Student: The target is a glyoxalase from Pseudonocardia: MSGIRRVAGAILAVADQDRMLDFFGRLGFETVTDAEMWPGARWVEVRPPGAETSVVLSAAKDFGRDPDQGYPMTFATDDVAAFAAEARAAGVEVSEPTTEGWGTFVNVTDPEGRQLLVAERT

The starting nanobody is: EVQLVESGGRLVRTGGSLRLSCAASGSTDSISLMGWFRQAPGKEREVVALIALRTGFTWHADFVKGRFTISRDNAKNTVYLQMNSLKPEDTAVYYCAAYDNEKKKKYWGQGTQVTVSS

Predicted starting complex, target first:
Amino acid sequence: MSGIRRVAGAILAVADQDRMLDFFGRLGFETVTDAEMWPGARWVEVRPPGAETSVVLSAAKDFGRDPDQGYPMTFATDDVAAFAAEARAAGVEVSEPTTEGWGTFVNVTDPEGRQLLVAERT
Amino acid sequence: EVQLVESGGRLVRTGGSLRLSCAASGSTDSISLMGWFRQAPGKEREVVALIALRTGFTWHADFVKGRFTISRDNAKNTVYLQMNSLKPEDTAVYYCAAYDNEKKKKYWGQGTQVTVSS
Repeated sequence: MSGIRRVAGAILAVADQDRMLDFFGRLGFETVTDAEMWPGARWVEVRPPGAETSVVLSAAKDFGRDPDQGYPMTFATDDVAAFAAEARAAGVEVSEPTTEGWGTFVNVTDPEGRQLLVAERT
Repeated sequence: EVQLVESGGRLVRTGGSLRLSCAASGSTDSISLMGWFRQAPGKEREVVALIALRTGFTWHADFVKGRFTISRDNAKNTVYLQMNSLKPEDTAVYYCAAYDNEKKKKYWGQGTQVTVSS
């Protein structure tokens, strides 16, 4: 029996695919796909450069859903202070770094009000 | 310079099953999304199912949910549409499509006819 080997991706239901695509671009994500396959239907997929896991930005209204209220995953960076400074320079709302017993992290606020956690991994 | 070749369309009875195949060849390195569309006589072409090639994420139109499944082989150059519980309303020409994200271009196959009899 072959086991699951990786998380291929996650779906985030959003209100505005353009604003969210721009937001992830400011965080250094690359666009894997941005395709209007038929009028009013658009496939948008992003990922950190070189990453195996993608985030699909699904237009909630097109599927009869409310936008997601939170992120189903967390993110990691090599240097959270540098990440936070760069994100703020790009106009993104980022908390001050917080250190707990498990690690150092920041919270990033996306354009739709969700918070995503970015933790330092050395 | 992407070529898509569909196969597998034929006449089947209501309630039957059929598997369509689409082989992609040529300059396929930047193809990120593939899918199946259909067009019945007198109707507009409509999306049936999509698959993201990097992640394997799939999407299926509501009118085929639970009956059709899009998938791909390990080589990622061939996609399939497994069609179960076929109805006369599924009669259409089925087209394979691929999207090249670098060139911002859609490619289409020639289509394969699926006919579902009563």

Tutor: Every structure and effect here is predicted, and none is measured.

Student: Numbering each chain sequentially, how does p.Leu33Phe/p.Lys106Tyr compare with the starting baseline in affinity?

Tutor: Its predicted affinity falls short. In the baseline, CDR1's Leu33 rests against target Thr33, Met37 and Trp43, while CDR3's Lys106 touches target Met37 and hydrogen-bonds to the backbone of target Glu36. The variant cannot be placed reliably on the target. The rings may be too bulky, but neither can be blamed alone.

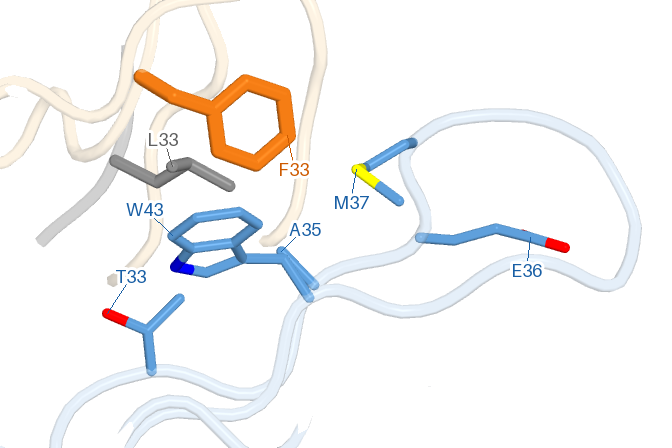
The p.Leu33Phe site with target Thr33, Met37 and Trp43, showing the old side chain in gray, the new one in orange and target residues in blue. Throughout, dashed lines are the polar contacts of just the one model drawn; the description keeps to bonds found in a majority of the models.

Student: In which direction does p.Leu33Tyr/p.Thr55Asp push binding?

Tutor: Downward, in the prediction. Besides Leu33, this changes CDR2's Thr55, which lies against target Ala8. No trustworthy arrangement emerges, so we can only infer that tyrosine crowds the leucine's site or that aspartate is repelled by nearby target Glu45.

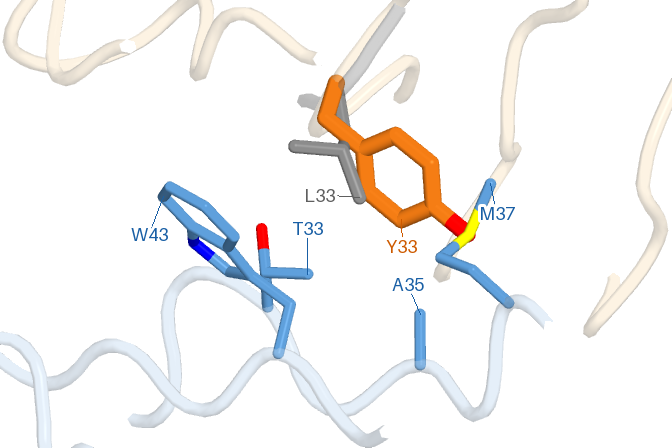
The p.Leu33Tyr replacement, overlaid on the earlier design's pose, with target Thr33, Met37 and Trp43.

Student: Explain what p.Arg54Ile does to binding.

Tutor: It leaves predicted binding about the same, so the baseline stays. Arg54 in CDR2 leans on target Val32 but puts its positive charge near target Arg47. Isoleucine keeps the Val32 contact and removes the charge, which suggests that the repulsion costs little.

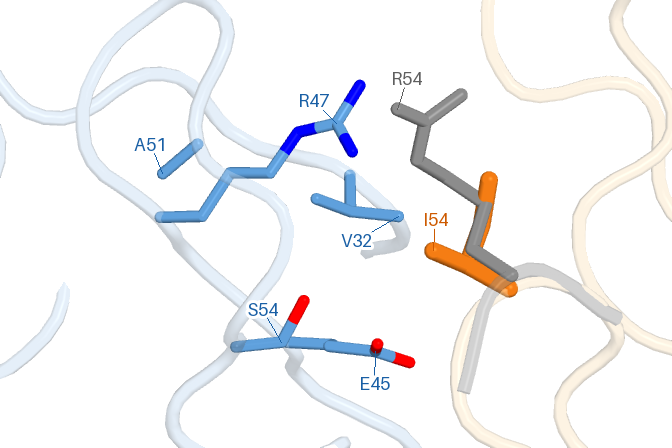
The p.Arg54Ile site with target Val32 and Arg47.

Student: Does p.Leu50Ile/p.Arg54Gln reduce affinity?

Tutor: No, computed affinity stays roughly as it is, and neither replacement is kept. In CDR2, Leu50 touches target Met37 and Trp43, whereas Ile50 meets target Trp38. Binder Gln54 gives up target Val32 and only grazes its surroundings, while CDR3's Tyr99 gains target Met37. The gains and losses may cancel.

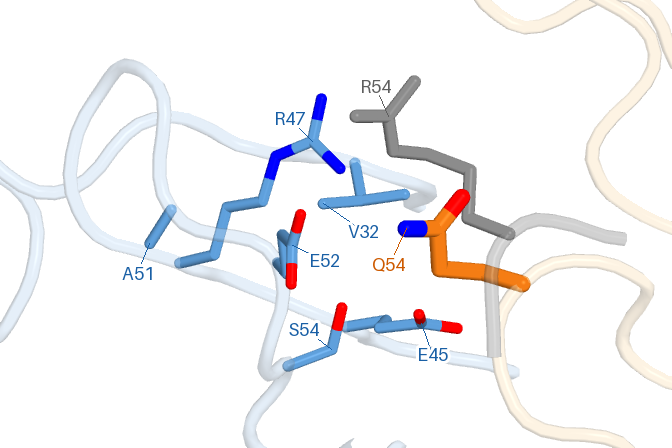
The p.Arg54Gln site with target Val32, Glu45 and Arg47.

Student: True or false: p.Ser32Thr/p.Thr55Ser strengthens binding.

Tutor: True, predicted binding improves, and this becomes the baseline. CDR1's Thr32 preserves serine's hydrogen bond to target Thr33. Binder Ser55 trades contact with target Ala8 for a hydrogen bond to target Glu45, whose carboxylate suits a hydroxyl donor. Elsewhere, binder Tyr99 and Trp108 pick up target Met37 and Trp38 respectively, while binder Asn101 loses target Thr33. The new bond is a plausible cause, though this trial does not separate the replacements.

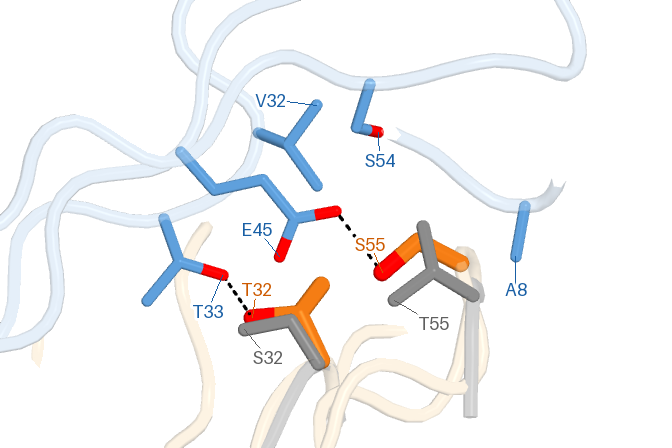
The p.Ser32Thr/p.Thr55Ser sites with target Ala8, Thr33 and Glu45.

Student: Does the p.Phe57Ile variant bind more tightly than the baseline?

Tutor: Yes, it is predicted to, and it is carried forward. Phe57 in CDR2 covers target Gly9, Ala10, Ile11, Trp43 and Val56, a nonpolar patch of strand residues. Isoleucine keeps all but Ala10, and binder Lys106 loses a hydrogen bond to the backbone of target Met37. Those losses do not explain the gain; perhaps the smaller, branched side chain fits more comfortably.

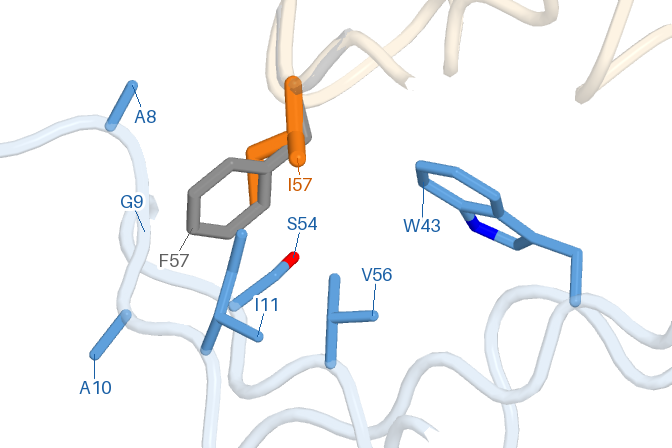
The p.Phe57Ile site with target Gly9, Ala10, Ile11, Trp43 and Val56.

Student: How does p.Asn101Gln compare with the baseline in affinity?

Tutor: It outperforms the baseline in the prediction and takes its place. Asn101 in CDR3 hydrogen-bonds to the backbone of target Val32 and Asp34. Glutamine keeps the Asp34 bond and lies against target Val32 and Thr33. Its extra methylene may fit this strand better, even though binder Ile57 loses target Ile11 and binder Tyr99 loses target Thr33.

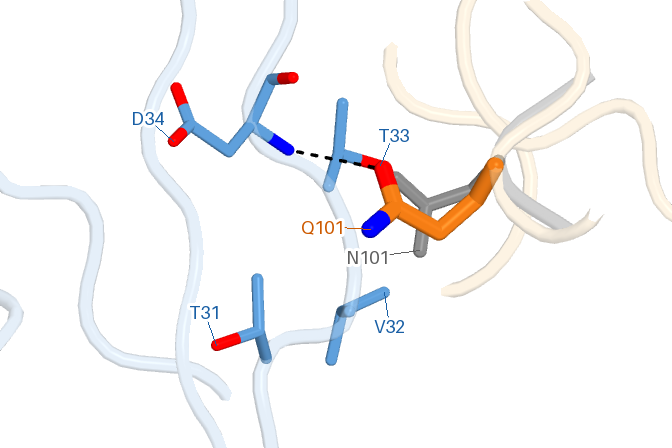
The p.Asn101Gln site with target Val32, Thr33 and Asp34.

Student: Which way does p.Ser55Asn push binding?

Tutor: Downward, as modelled, so serine stays. Asparagine retains the hydrogen bond to target Glu45 and adds others to target Ser54 and the backbone of target Ala8, while binder Arg54 comes away from target Val32. Extra hydrogen bonds need not help: the larger amide may displace its neighbours, and it must shed water to make them.

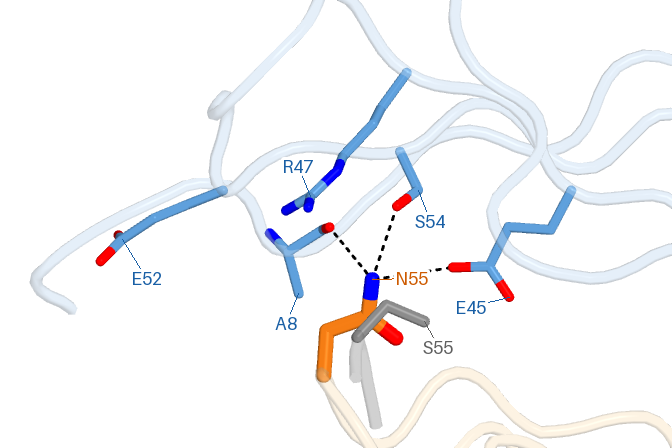
The p.Ser55Asn site with target Ala8, Glu45 and Ser54.

Student: Explain what p.Leu33Ala/p.Tyr99Phe does to binding.

Tutor: It severely impairs predicted binding. Alanine removes most of the side chain that meets target Thr33, Met37 and Trp43. Binder Tyr99 sits against target Asp34, Ala35 and Met37 and hydrogen-bonds to the Asp34 backbone, and phenylalanine lacks its hydroxyl. Either loss could matter, but the variant's placement is too uncertain to tell.

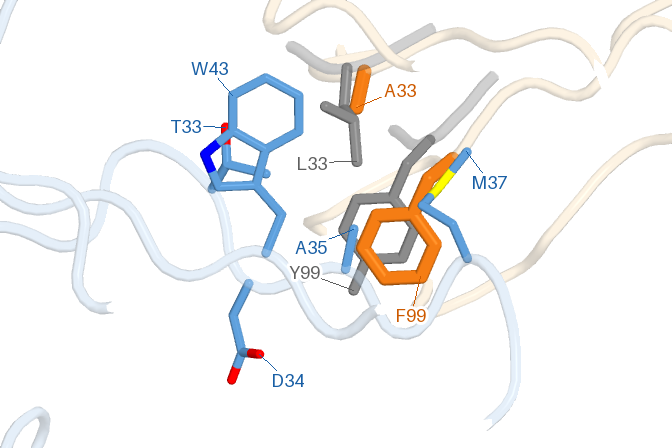
The p.Leu33Ala/p.Tyr99Phe sites with target Thr33, Asp34, Met37 and Trp43.

Student: Does p.Gln101Asn/p.Lys106Val reduce affinity?

Tutor: Yes, computed affinity drops. Binder Asn101 now only brushes target Val32 to Asp34, and binder Val106 keeps target Met37 but lacks lysine's bond to the target Glu36 backbone. Binder Leu33, Arg54 and Tyr99 also lose contacts along that strand, although Ile57 regains target Ile11. The shorter side chains probably loosen the hold on the strand.

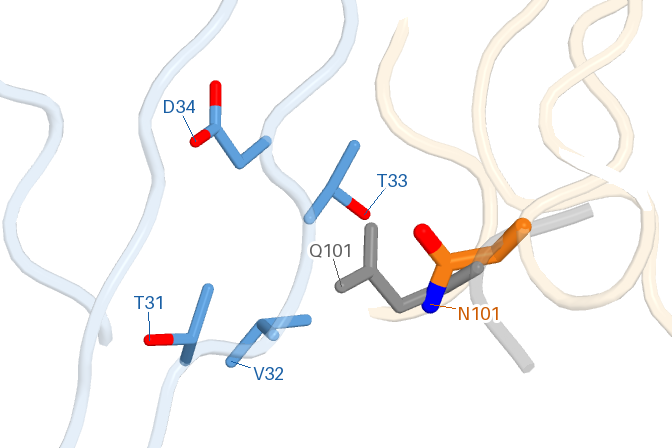
The p.Gln101Asn site with target Val32, Thr33 and Asp34.

Student: True or false: p.Ala52Arg strengthens binding.

Tutor: False; predicted binding gets far weaker. Ala52 in CDR2 sits directly against target Trp43. Arginine might seem a partner for nearby target Glu45, but the variant finds no dependable binding position. Most likely there is no room for so long a side chain.

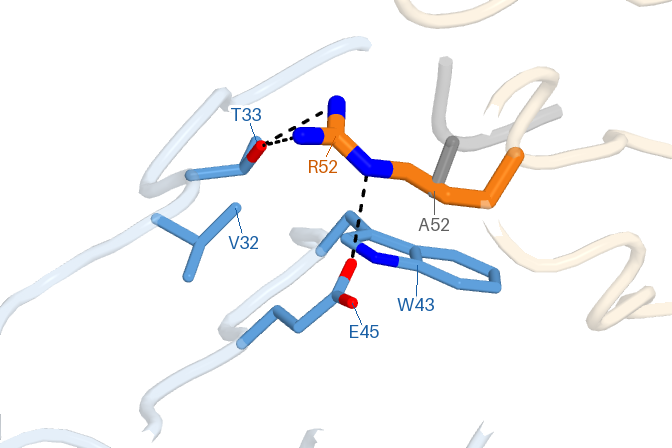
The p.Ala52Arg site with target Trp43 and Glu45.

Student: Does p.Ala52Ser/p.Thr58Ser bind more tightly than the baseline?

Tutor: Yes, more tightly in the prediction, and both replacements are kept. Binder Ser52 still meets target Trp43 and adds a hydrogen bond to target Glu45. CDR2's Thr58 has no lasting contact, and Ser58 merely skims target Ile11 and Trp43. Binder Ile57 also gains target Ile11 and Ser54. A small donor beside Glu45 is an appealing explanation, but Ser58 may contribute by repositioning its neighbour.

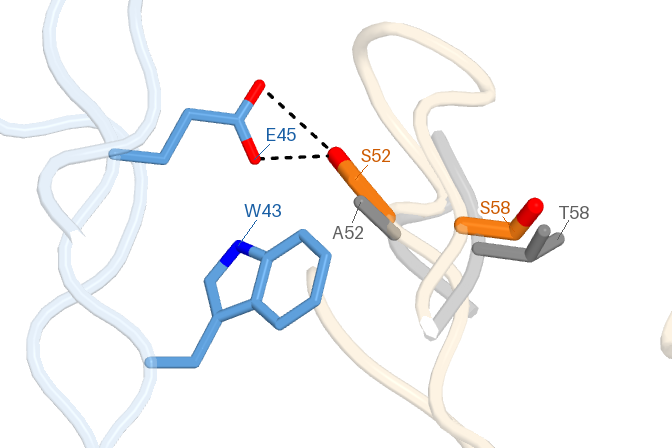
The p.Ala52Ser/p.Thr58Ser sites with target Trp43 and Glu45.

Student: How does p.Trp59Val compare with the baseline?

Tutor: It matches the baseline closely in predicted affinity and is not adopted. Trp59 in CDR2 contacts target Trp43 and the helix residue Phe63, and valine reaches both. A smaller nonpolar side chain appears sufficient here.

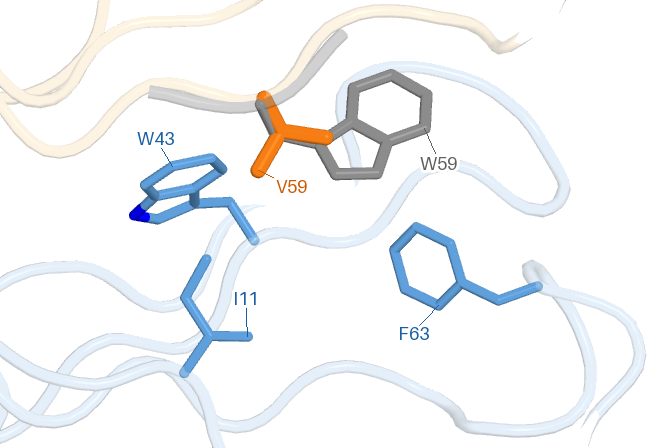
The p.Trp59Val site with target Trp43 and Phe63.

Student: In which direction does p.Ser55Thr push binding?

Tutor: Downward, as computed. The hydrogen bond to target Glu45 survives, but binder Ile57 loses target Ser54. Threonine's extra methyl may nudge the loop aside. Together with the asparagine trial, this suggests that bonding to Glu45 is not enough and that small size matters too.

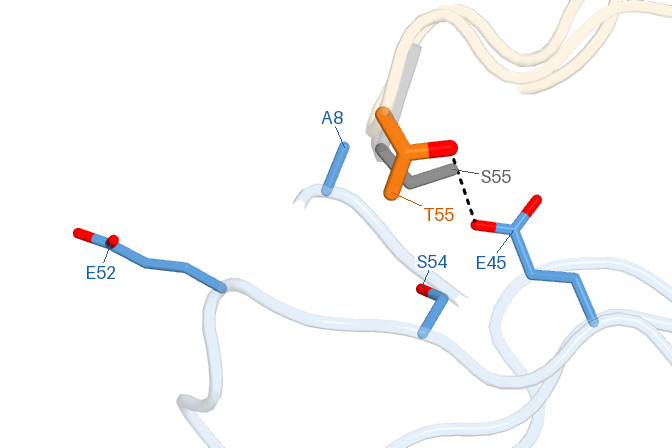
The p.Ser55Thr site with target Ala8, Glu45 and Ser54.

Student: Explain what p.Ile57Gly does to binding.

Tutor: It impairs modelled binding. In this baseline, Ile57 spans target Ala8, Gly9, Ile11, Trp43, Ser54 and Val56. Glycine hardly reaches even Trp43, and binder Trp59 loses that residue too. Removing the side chain presumably uncovers the patch and makes the loop more flexible.

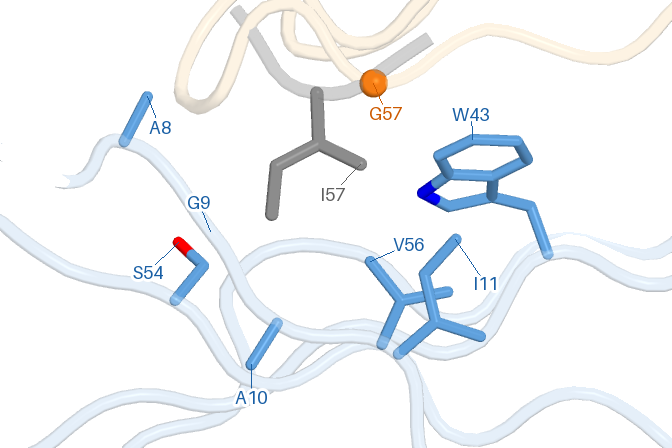
The p.Ile57Gly site with target Gly9, Ile11, Trp43 and Val56.

Student: Does p.Arg54Ile reduce affinity on the present baseline?

Tutor: No, predicted affinity is about unchanged, and arginine stays. Both side chains rest on target Val32. As in the earlier trial, the charge at this position seems to matter little.

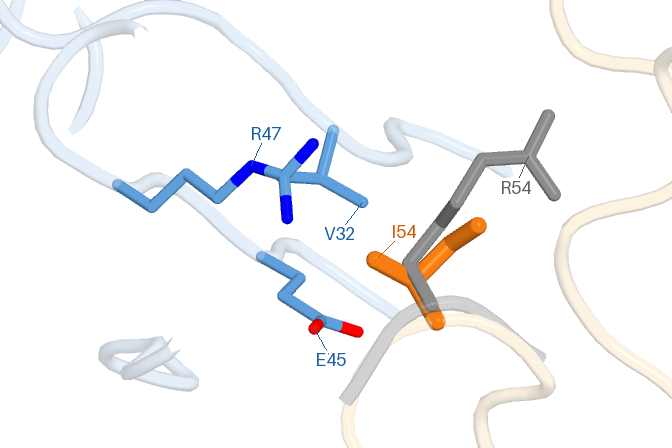
The p.Arg54Ile site with target Val32, Glu45 and Arg47.

Student: True or false: p.Leu33Asn/p.Ser58Val strengthens binding.

Tutor: False; binding is predicted to be far weaker. Binder Asn33 still touches target Met37 and Trp43 and hydrogen-bonds to target Thr33, while binder Val58 remains as peripheral as serine. Framework Arg45 loses its packing and backbone hydrogen bond with target Trp38, which binder Leu50 now touches, and binder Ile57 loses target Ala8. Burying a polar amide among nonpolar side chains may be costly, though valine could share the blame.

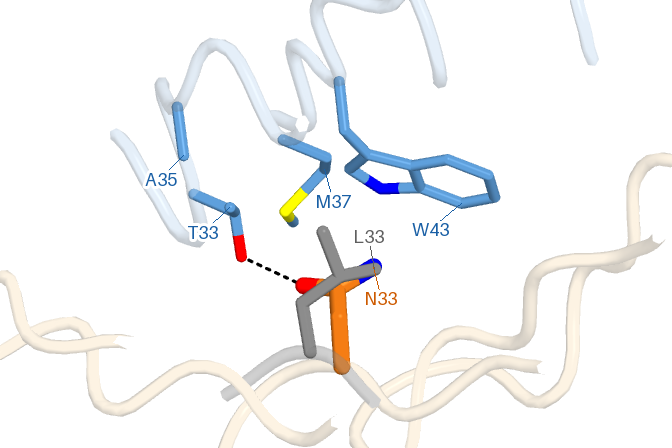
The p.Leu33Asn site with target Thr33, Met37 and Trp43.

Student: Which design is best overall?

Tutor: The one carrying p.Ser32Thr/p.Ala52Ser/p.Thr55Ser/p.Phe57Ile/p.Thr58Ser/p.Asn101Gln. It is predicted to bind far better than the start, with a confidently modelled interface. Its sequence is: EVQLVESGGRLVRTGGSLRLSCAASGSTDSITLMGWFRQAPGKEREVVALISLRSGISWHADFVKGRFTISRDNAKNTVYLQMNSLKPEDTAVYYCAAYDQEKKKKYWGQGTQVTVSS

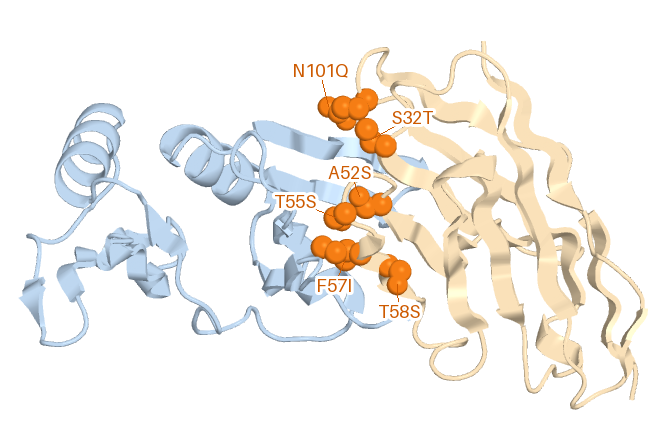
The whole final complex, with the target in pale blue, the binder in pale orange and side chains that differ from the start as orange spheres.

Student: What does this target want from a binder?

Tutor: The predictions favor medium-sized nonpolar side chains around target Trp43. At binder position 57, isoleucine beats both phenylalanine and glycine. At 33 they favor leucine, which also covers target Met37, although every alternative there comes paired with another replacement. Framework Phe37, Arg45 and Trp108 add contacts with target Trp38.

Beside target Glu45, they favor small hydrogen-bond donors: serine at binder position 55 and probably at 52. Along the target strand from Val32 to Glu36, they favor side chains long enough to bond to the backbone, as binder Tyr99, Gln101 and Lys106 do, while binder Thr32 bonds to target Thr33. Binder positions 54 and 59 are more forgiving, accepting isoleucine and valine respectively.

In the binder, the predictions argue against arginine at 52, side chains larger than serine at 55 and glycine at 57. Less certainly, they argue against replacing Leu33 or giving up CDR3's hydrogen bonds to the target backbone.